Researcher: The target is the tissue inhibitor of metalloproteinase from Chitinophaga caeni, possibly one domain of it: MNRQIGLMFGILLLFAHSSTWACSCVGEMSVKKALKKNDIVFIGKVISMEKITITQNLSGTETNINHYFYRFTFTIEKRYKGKVKTSAIEITTGVGSGDCGYKFEIGKSYVVYANKRKRYFNEGPKVKTFLYTDVCERTTVKVAEEKNEIEKYRKFLFVK

The starting design is a 63-residue minibinder: PVFEIDSKDGGFPFYILIKEIKKARKKSKGWSDEQTKELLEQAIERVQKKYGIKSKFEVRVVN

Modelled complex:
């Protein structure tokens, strides 16, 4: 008698499942894998942010695509991997959920796992090497917890 | 004129978006600026619908 009520609930559940395509990562990365994969790993405090625009001209079409990034400047509190001769380091990331941008906050400290890049986008011109991270890397605001995990891994290496 | 395409919150699937934009620009040769803008908007919307992207975009004509 009330089969229509069940269908209405089923339809509502289907509409609730129409999620947007957002940033999707390939699962969890261990400290060991992250330290191996990433070029630079450090603890740092965010001191400034700059939004940058990189224009892609689509040859022969008179059409441009504007790519946006945030460039964050950090002071280095502790270095785990990579050679950085200055007391400050710049990290580039995306601007929103669709490009997996990491939402750094000025004045906060993070453990940053970053890789070197030479292009802002595929088929773009080669540029001066810059450092990049996103929410799919092991970068985190949970500094104490991540520091413990890194130190635990390094201690394991010495005992083994 | 030049057409400028901005994503308000990032996150287009670059490869497919570029392909659809190039296809639209080839199709729109000789069209008015307004007709071309509308075609570009439609192409972007198709990519967004296909991938479930709800970000906002803007297509502008720049002289």
């Amino acid at each position: 008698m009330n089969r229509q009520i069940g269908l209405m609930f089923g339809i509502l559940l289907l509409f609730a499942h129409s999620s947007t395509w957002a940033c999707s990562c390939v699962g969890e990365m261990s400290v060991k894998k992250a330290l191996k994969k990433n070029d630079i790993v450090f603890i740092g405090k965010v001191i400034s942010m700059e939004k940058i625009t990189i224009t892609q001209n689509l040859s022969g079409t008179e059409t441009n695509i504007n790519h946006y990034f945030y460039r964050f400047t950090f002071t280095i509190e502790k270095r785990y991997k990579g050679k950085v001769k200055t007391s400050a380091i710049e990290i580039t990331t995306g601007v929103g959920s669709g490009d997996c941008g990491y939402k750094f906050e000025i004045g906060k400290s993070y453990v940053v796992y970053a890789n070197k890049r030479k292009r802002y986008f595929n088929e773009g011109p080669k540029v001066k090497t810059f450092l990049y991270t996103d929410v799919c890397e092991r970068t985190t605001v949970k500094v104490a917890e991540e520091k413990n995990e890194i130190e635990k891994y390094r201690k394991f290496l010495f005992v083994k | 004129p030049v057409f400028e395409i901005d994503s308000k919150d990032g996150g287009f699937p670059f490869y497919i978006l570029i392909k659809e934009i190039k296809k639209a620009r080839k199709k729109s040769k000789g069209w008015s600026d307004e007709q071309t803008k509308e075609l570009l908007e439609q192409a972007i919307e198709r990519v967004q619908k296909k991938y479930g992207i709800k970000s906002k975009f803007e297509v502008r004509v720049v002289n």

Where does it sit?

Modeller: Its first strand pairs with the target's Glu62 to Asn66, while its first helix covers target Leu58, Ile65 and His67. All structures and binding effects here are computed, not measured. Each round mutates the reference, the best binder so far.

Researcher: Binder Lys54, in a loop, has no stable contact. Does Lys54 to Met disrupt association?

Modeller: No, predicted association is about the same. Met54 reaches target Thr20, apparently to little effect, and is not kept.

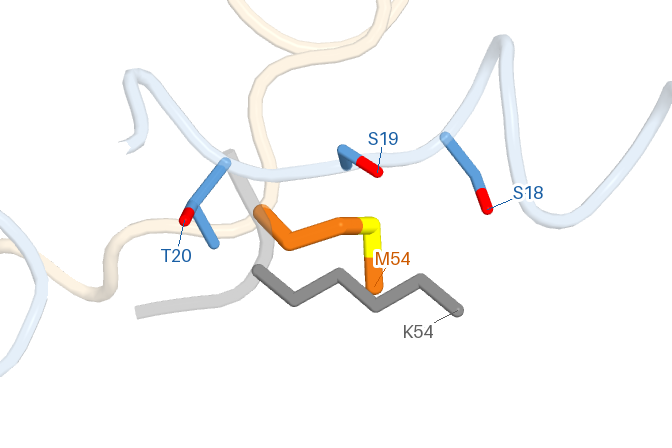
Lys54 to Met near target Thr20, with the old side chain gray, the new one orange and target residues blue. Throughout, dashed lines are the polar contacts of just the one model drawn; a bond that most other predictions lack is treated as absent in the text.

Researcher: Binder Ile5 rests on target Thr63 and pairs with Asn64 and Asn66; the binder's helical Tyr15 grazes target Glu123. Tag Ile5 to Gln plus Tyr15 to Gln: better, worse or tie.

Modeller: Far worse in the prediction, with no reliable pose. Losing hydrophobic packing may be responsible, but neither mutation is isolated.

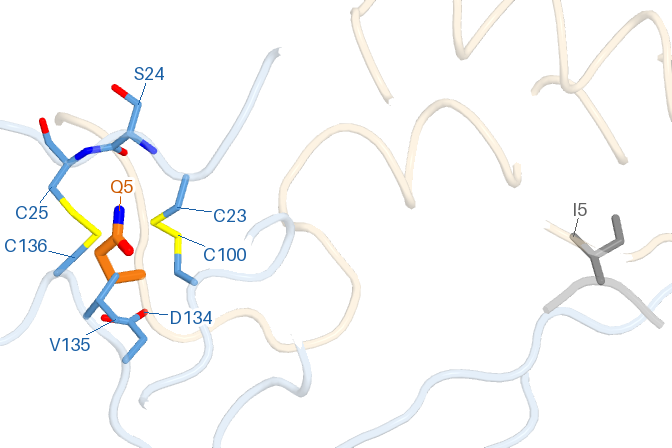
Ile5 to Gln, with the variant overlaid on the earlier pose and target Cys23, Cys25 and Cys100 drawn.

Researcher: Binder Phe3 pairs with target Glu62 and Asn64 and leans on Thr63. Does Phe3 to Tyr leave binding unchanged?

Modeller: Yes, essentially unchanged as modelled. Tyrosine makes the same contacts, so its hydroxyl seems to add nothing. Phe3 stays.

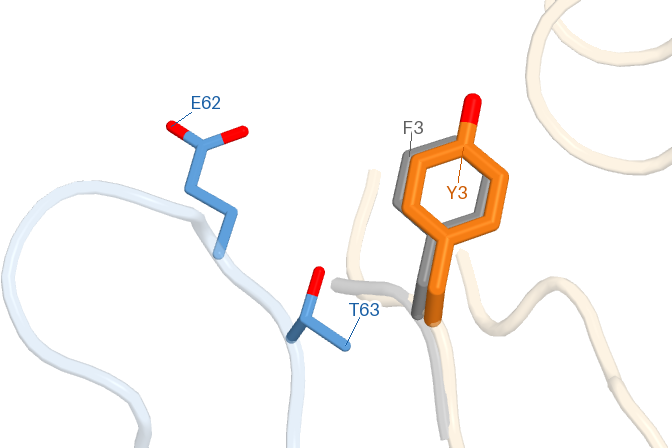
Phe3 to Tyr beside target Glu62 and Thr63.

Researcher: Binder Gly11, in a loop, brushes target Gly98 and Asp99. How would Gly11 to Gln change the interaction?

Modeller: It is predicted to change little. Gln11 settles against target Gly98, probably too modest a gain to matter. Gly11 stays.

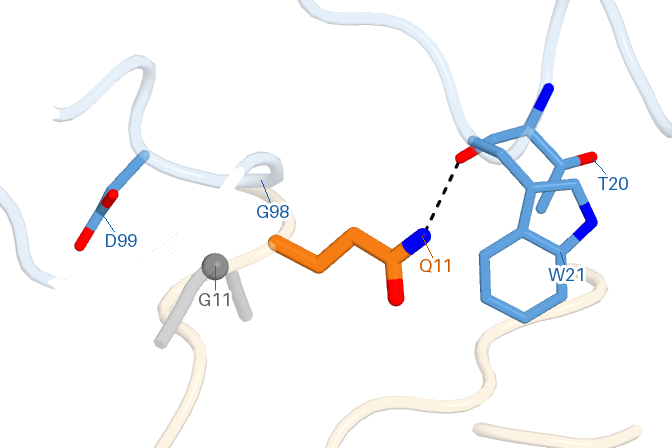
Gly11 to Gln near target Trp21, Gly98 and Asp99.

Researcher: Binder Phe3 pairs with the target strand, and Arg60, on the binder's second strand, skims target Asn66. Can I order Phe3 to Asn with Arg60 to Glu without losing binding?

Modeller: No, predicted binding drops. In a different pose, Asn3 has no lasting contact and Glu60 pairs with the backbone of target Asn64. Together they may favor another strand alignment.

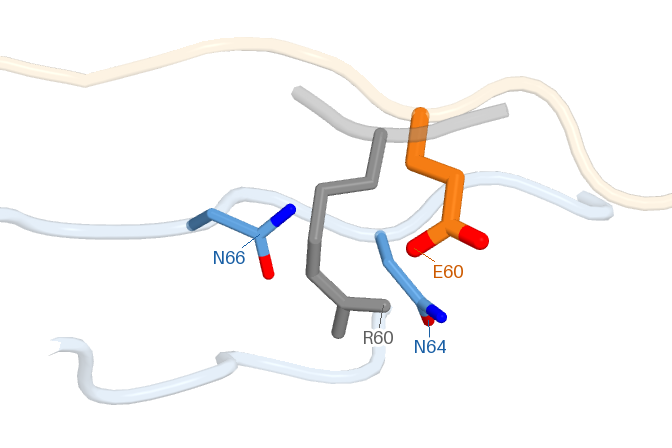
Arg60 to Glu near target Asn64 and Asn66, with the old binder overlaid on the new pose.

Researcher: On the binder's first strand, Asp6 hydrogen-bonds to target Asn66 and Tyr68 and lies against that tyrosine. Does Asp6 to Arg disrupt association?

Modeller: Yes, predicted association is severely disrupted, and no dependable pose emerges. A long, positive side chain probably cannot replace a short hydrogen-bond acceptor here.

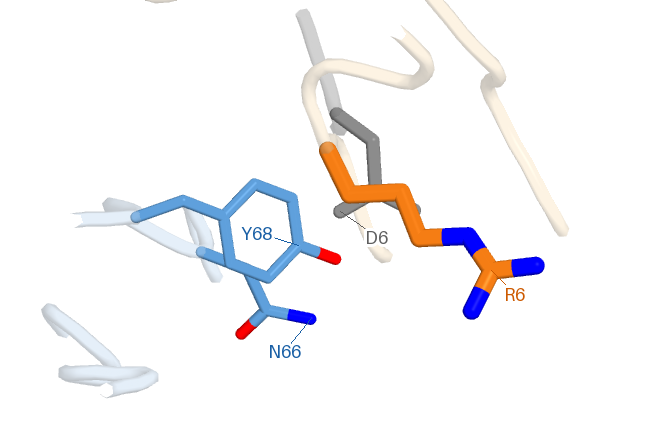
Asp6 to Arg with target Asn66 and Tyr68.

Researcher: Tyr51, on the binder's second helix, just reaches target Trp21. Is Tyr51 to Glu better, worse or a tie?

Modeller: A computed tie. Glu51 loses that touch, which presumably contributed little. The reference stands.

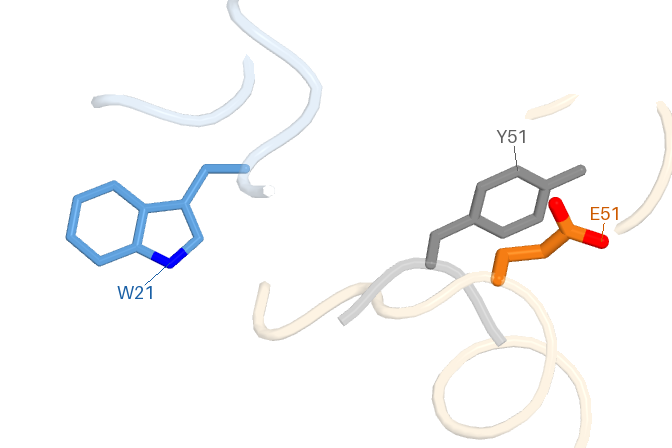
Tyr51 to Glu near target Trp21.

Researcher: On the binder's first helix, Phe14 rests on target His67, and Ile21 on target Leu58 and Ile65. Does Phe14 to Asn with Ile21 to Val leave binding unchanged?

Modeller: No, predicted binding goes up, and this becomes the reference. Asn14 hydrogen-bonds to target His67 and meets Phe121; Val21 covers target Leu58 and Thr63. Binder Gly11 and Pro13 engage target Gly98, and binder Leu17 reaches target Ile65, though binder Glu4 and Asp6 lose some strand contacts. Smaller side chains may let the helix settle closer, but neither mutation earns the credit alone.

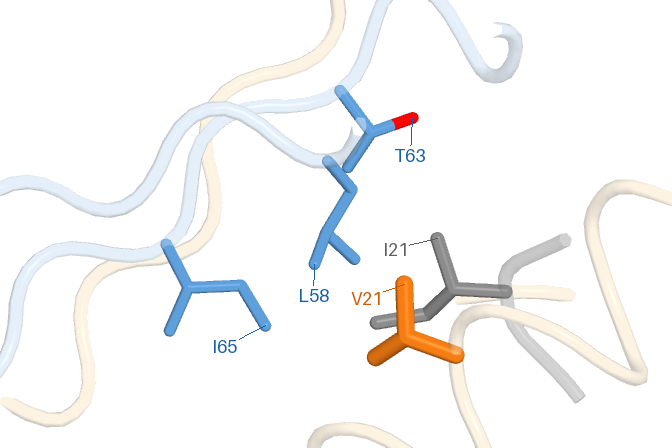
Ile21 to Val among target Leu58, Thr63 and Ile65.

Researcher: Along that helix, Ile18 contacts target Gln56 and Leu58, while Arg25 hydrogen-bonds to target Thr63 and the Thr61 backbone. How would Ile18 to Leu with Arg25 to Phe change the interaction?

Modeller: It is expected to weaken greatly. Leu18 retains only Leu58, Phe25 lies on both threonines without hydrogen bonds, and binder Gly11 and Pro13 release target Gly98. Altered shape and lost polar bonds could both contribute.

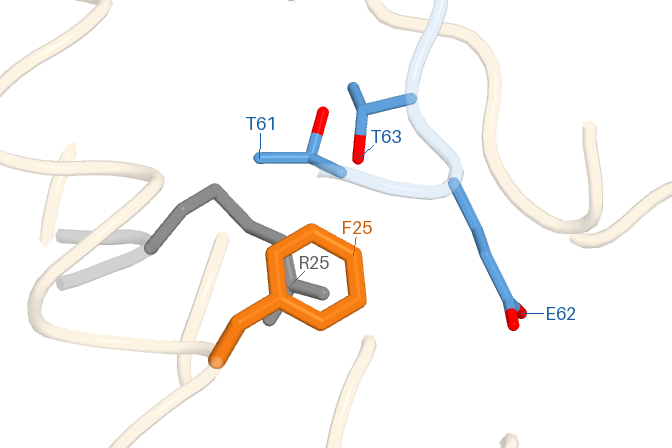
Arg25 to Phe beside target Thr61, Glu62 and Thr63.

Researcher: Binder strand residue Glu4 now only grazes target Asn64 and Asn66, and binder loop residue Phe12 brushes target Gly98 and Asp99. Can I safely order Glu4 to Tyr with Phe12 to Ile?

Modeller: No, modelled binding drops. Tyr4 hydrogen-bonds to target Asn64 and Ile12 meets target His67. However, binder Asp6 trades packing on target Tyr68 for contact with Asn66, and binder Gly11 and Pro13 leave target Gly98. Those losses may outweigh the gains.

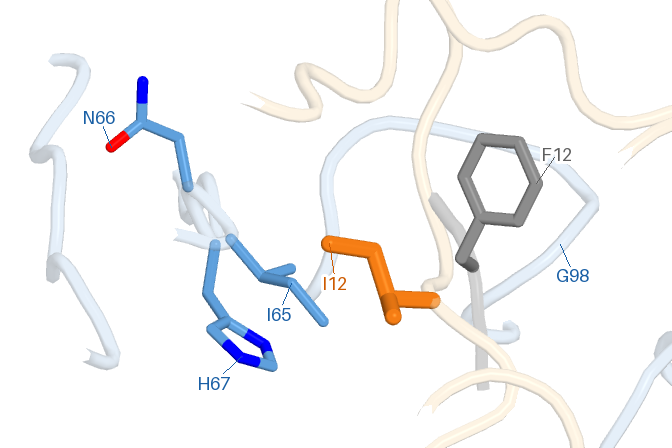
Phe12 to Ile near target His67 and Gly98.

Researcher: Binder Ser7, on the first strand, lightly touches target Asn66 and Tyr68; binder Lys54 still lacks a partner. Does Ser7 to Ile with Lys54 to Met disrupt association?

Modeller: No, predicted association is promoted, and both carry forward. Ile7 pairs with the backbone of target Asn66 and rests on His67, while Met54 finds target Trp21. Binder Glu4 and Asp6 regain hydrogen bonds, although Gly11 and Pro13 lose target Gly98. Longer strand pairing is a plausible reason. Met54 alone tied earlier, but in another background, so its share is uncertain.

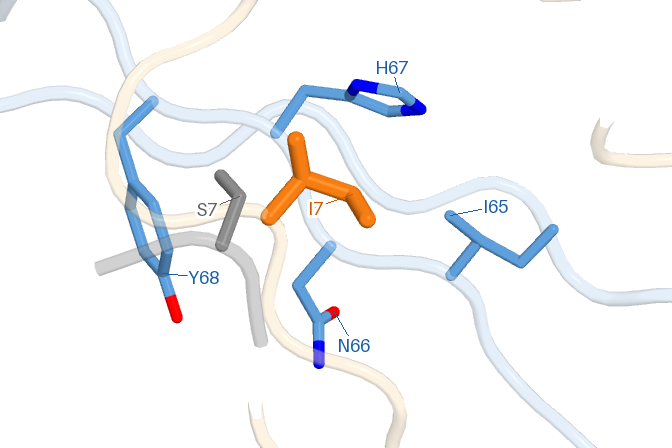
Ser7 to Ile alongside target Asn66, His67 and Tyr68.

Researcher: Binder Lys8, in the loop, scarcely reaches target Val95. Tag Lys8 to Leu: better, worse or tie.

Modeller: Better, as computed, making it the reference. Leu8 only skims target Tyr68 and Val95, so the contacts don't explain the gain.

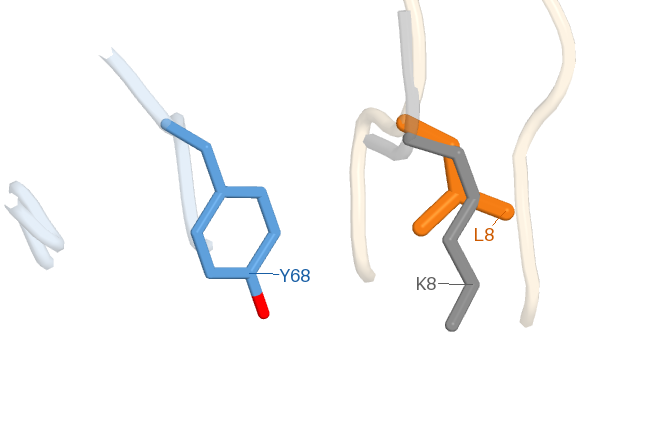
Lys8 to Leu near target Tyr68.

Researcher: Binder Ile18 still sits against target Gln56 and Leu58. Does Ile18 to Val leave binding unchanged?

Modeller: No, predicted binding falls sharply. Val18 keeps Leu58 but loses Gln56, as leucine did. Binder Asn14 and Val21 also lose target Phe121 and Ile65 respectively, though binder Val2 gains target Glu62. Isoleucine's combination of reach and branching may seat the helix.

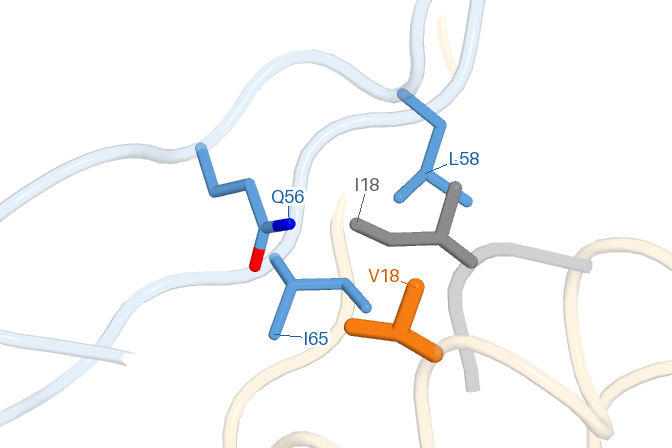
Ile18 to Val with target Gln56, Leu58 and Ile65.

Researcher: Binder Val2, early in the strand, brushes target Glu62 and Asn64; binder Met54 rests on target Trp21. How would Val2 to Lys with Met54 to Ser change the interaction?

Modeller: The prediction is that it would weaken. Lys2 pairs with the Glu62 backbone, Ser54 loses Trp21, and the pose moves. Binder Pro1 and Gly11 gain contacts, but binder Asp6 and Asp9 lose target Tyr68 and Gly98 respectively. The lost contacts may have been worth more, though either mutation could be responsible.

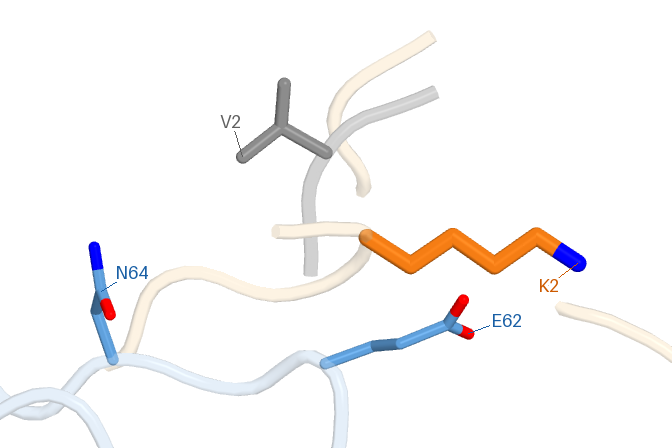
Val2 to Lys beside target Glu62 and Asn64.

Researcher: Binder Arg25 lies against and hydrogen-bonds to target Thr61 and Thr63. Can I order Arg25 to Glu without worrying about binding?

Modeller: No, binding is expected to drop. Glu25 hydrogen-bonds to target Glu62 and Thr63, and binder Pro1 and Val2 gain contacts, but binder Val21 loses target Ile65 and binder Lys22 loses target Leu58. The shorter, negative side chain may make its bonds at the expense of helix packing.

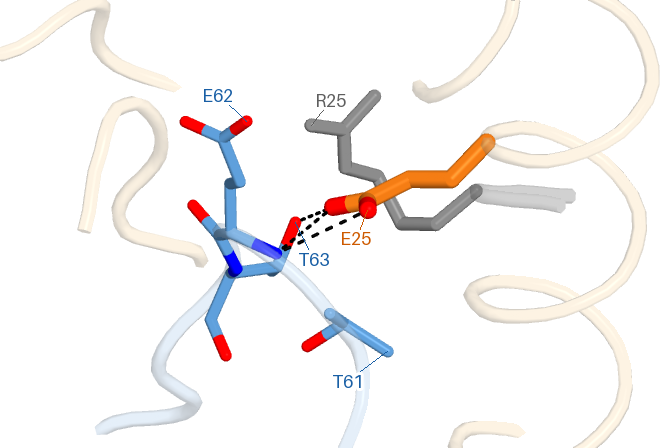
Arg25 to Glu beside target Thr61, Glu62 and Thr63.

Researcher: On the binder's first helix, Tyr15 leans on target Glu123 and Lys22 on target Leu58. Does Tyr15 to Arg with Lys22 to Ile disrupt association?

Modeller: Yes, modelled association is badly disrupted. Neither new residue holds a contact, and the binder shifts. One or both originals probably help position the helix.

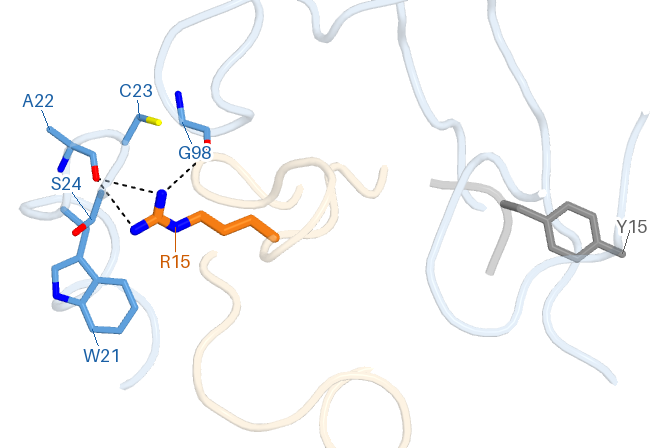
Tyr15 to Arg with target Trp21, Cys23 and Gly98, the old binder overlaid on the new pose.

Researcher: Which design comes out best?

Modeller: The one carrying Ser7 to Ile, Lys8 to Leu, Phe14 to Asn, Ile21 to Val and Lys54 to Met. It is predicted to bind far better than the start, with a confidently modelled interface: PVFEIDILDGGFPNYILIKEVKKARKKSKGWSDEQTKELLEQAIERVQKKYGIMSKFEVRVVN

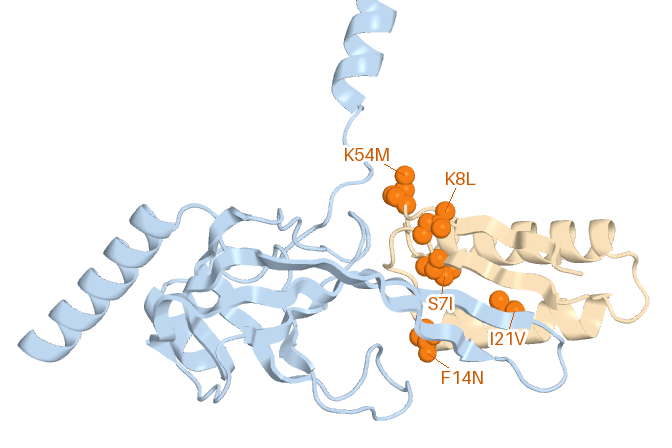
The final complex, with the target pale blue, the binder pale orange and side chains that differ from the start as orange spheres.

Researcher: What does this target want from a binder?

Modeller: The predictions favor a strand paired with target Glu62, Asn64 and Asn66. On the binder, that means an aromatic at position 3, isoleucines at 5 and 7, and hydrogen bonds from Glu4 and especially Asp6, which also holds target Tyr68. Binder Asp9 adds a backbone bond to target Gly98, and Leu8 is preferred for unclear reasons.

They also favor a helix covering target Leu58 and Ile65 with aliphatic side chains, above all binder Ile18. Around it, binder Asn14 bonds to target Gln56, Tyr15 rests on target Glu123, and Arg25 bonds to target Thr61 and Thr63. Binder Met54 offers target Trp21 a hydrophobic partner.

They argue against reversing the charge at binder positions 6 or 25 and shortening Ile18. Less certainly, because those mutations came in pairs, they disfavor swapping binder Phe3, Ile5, Tyr15 or Met54 for polar, non-aromatic residues.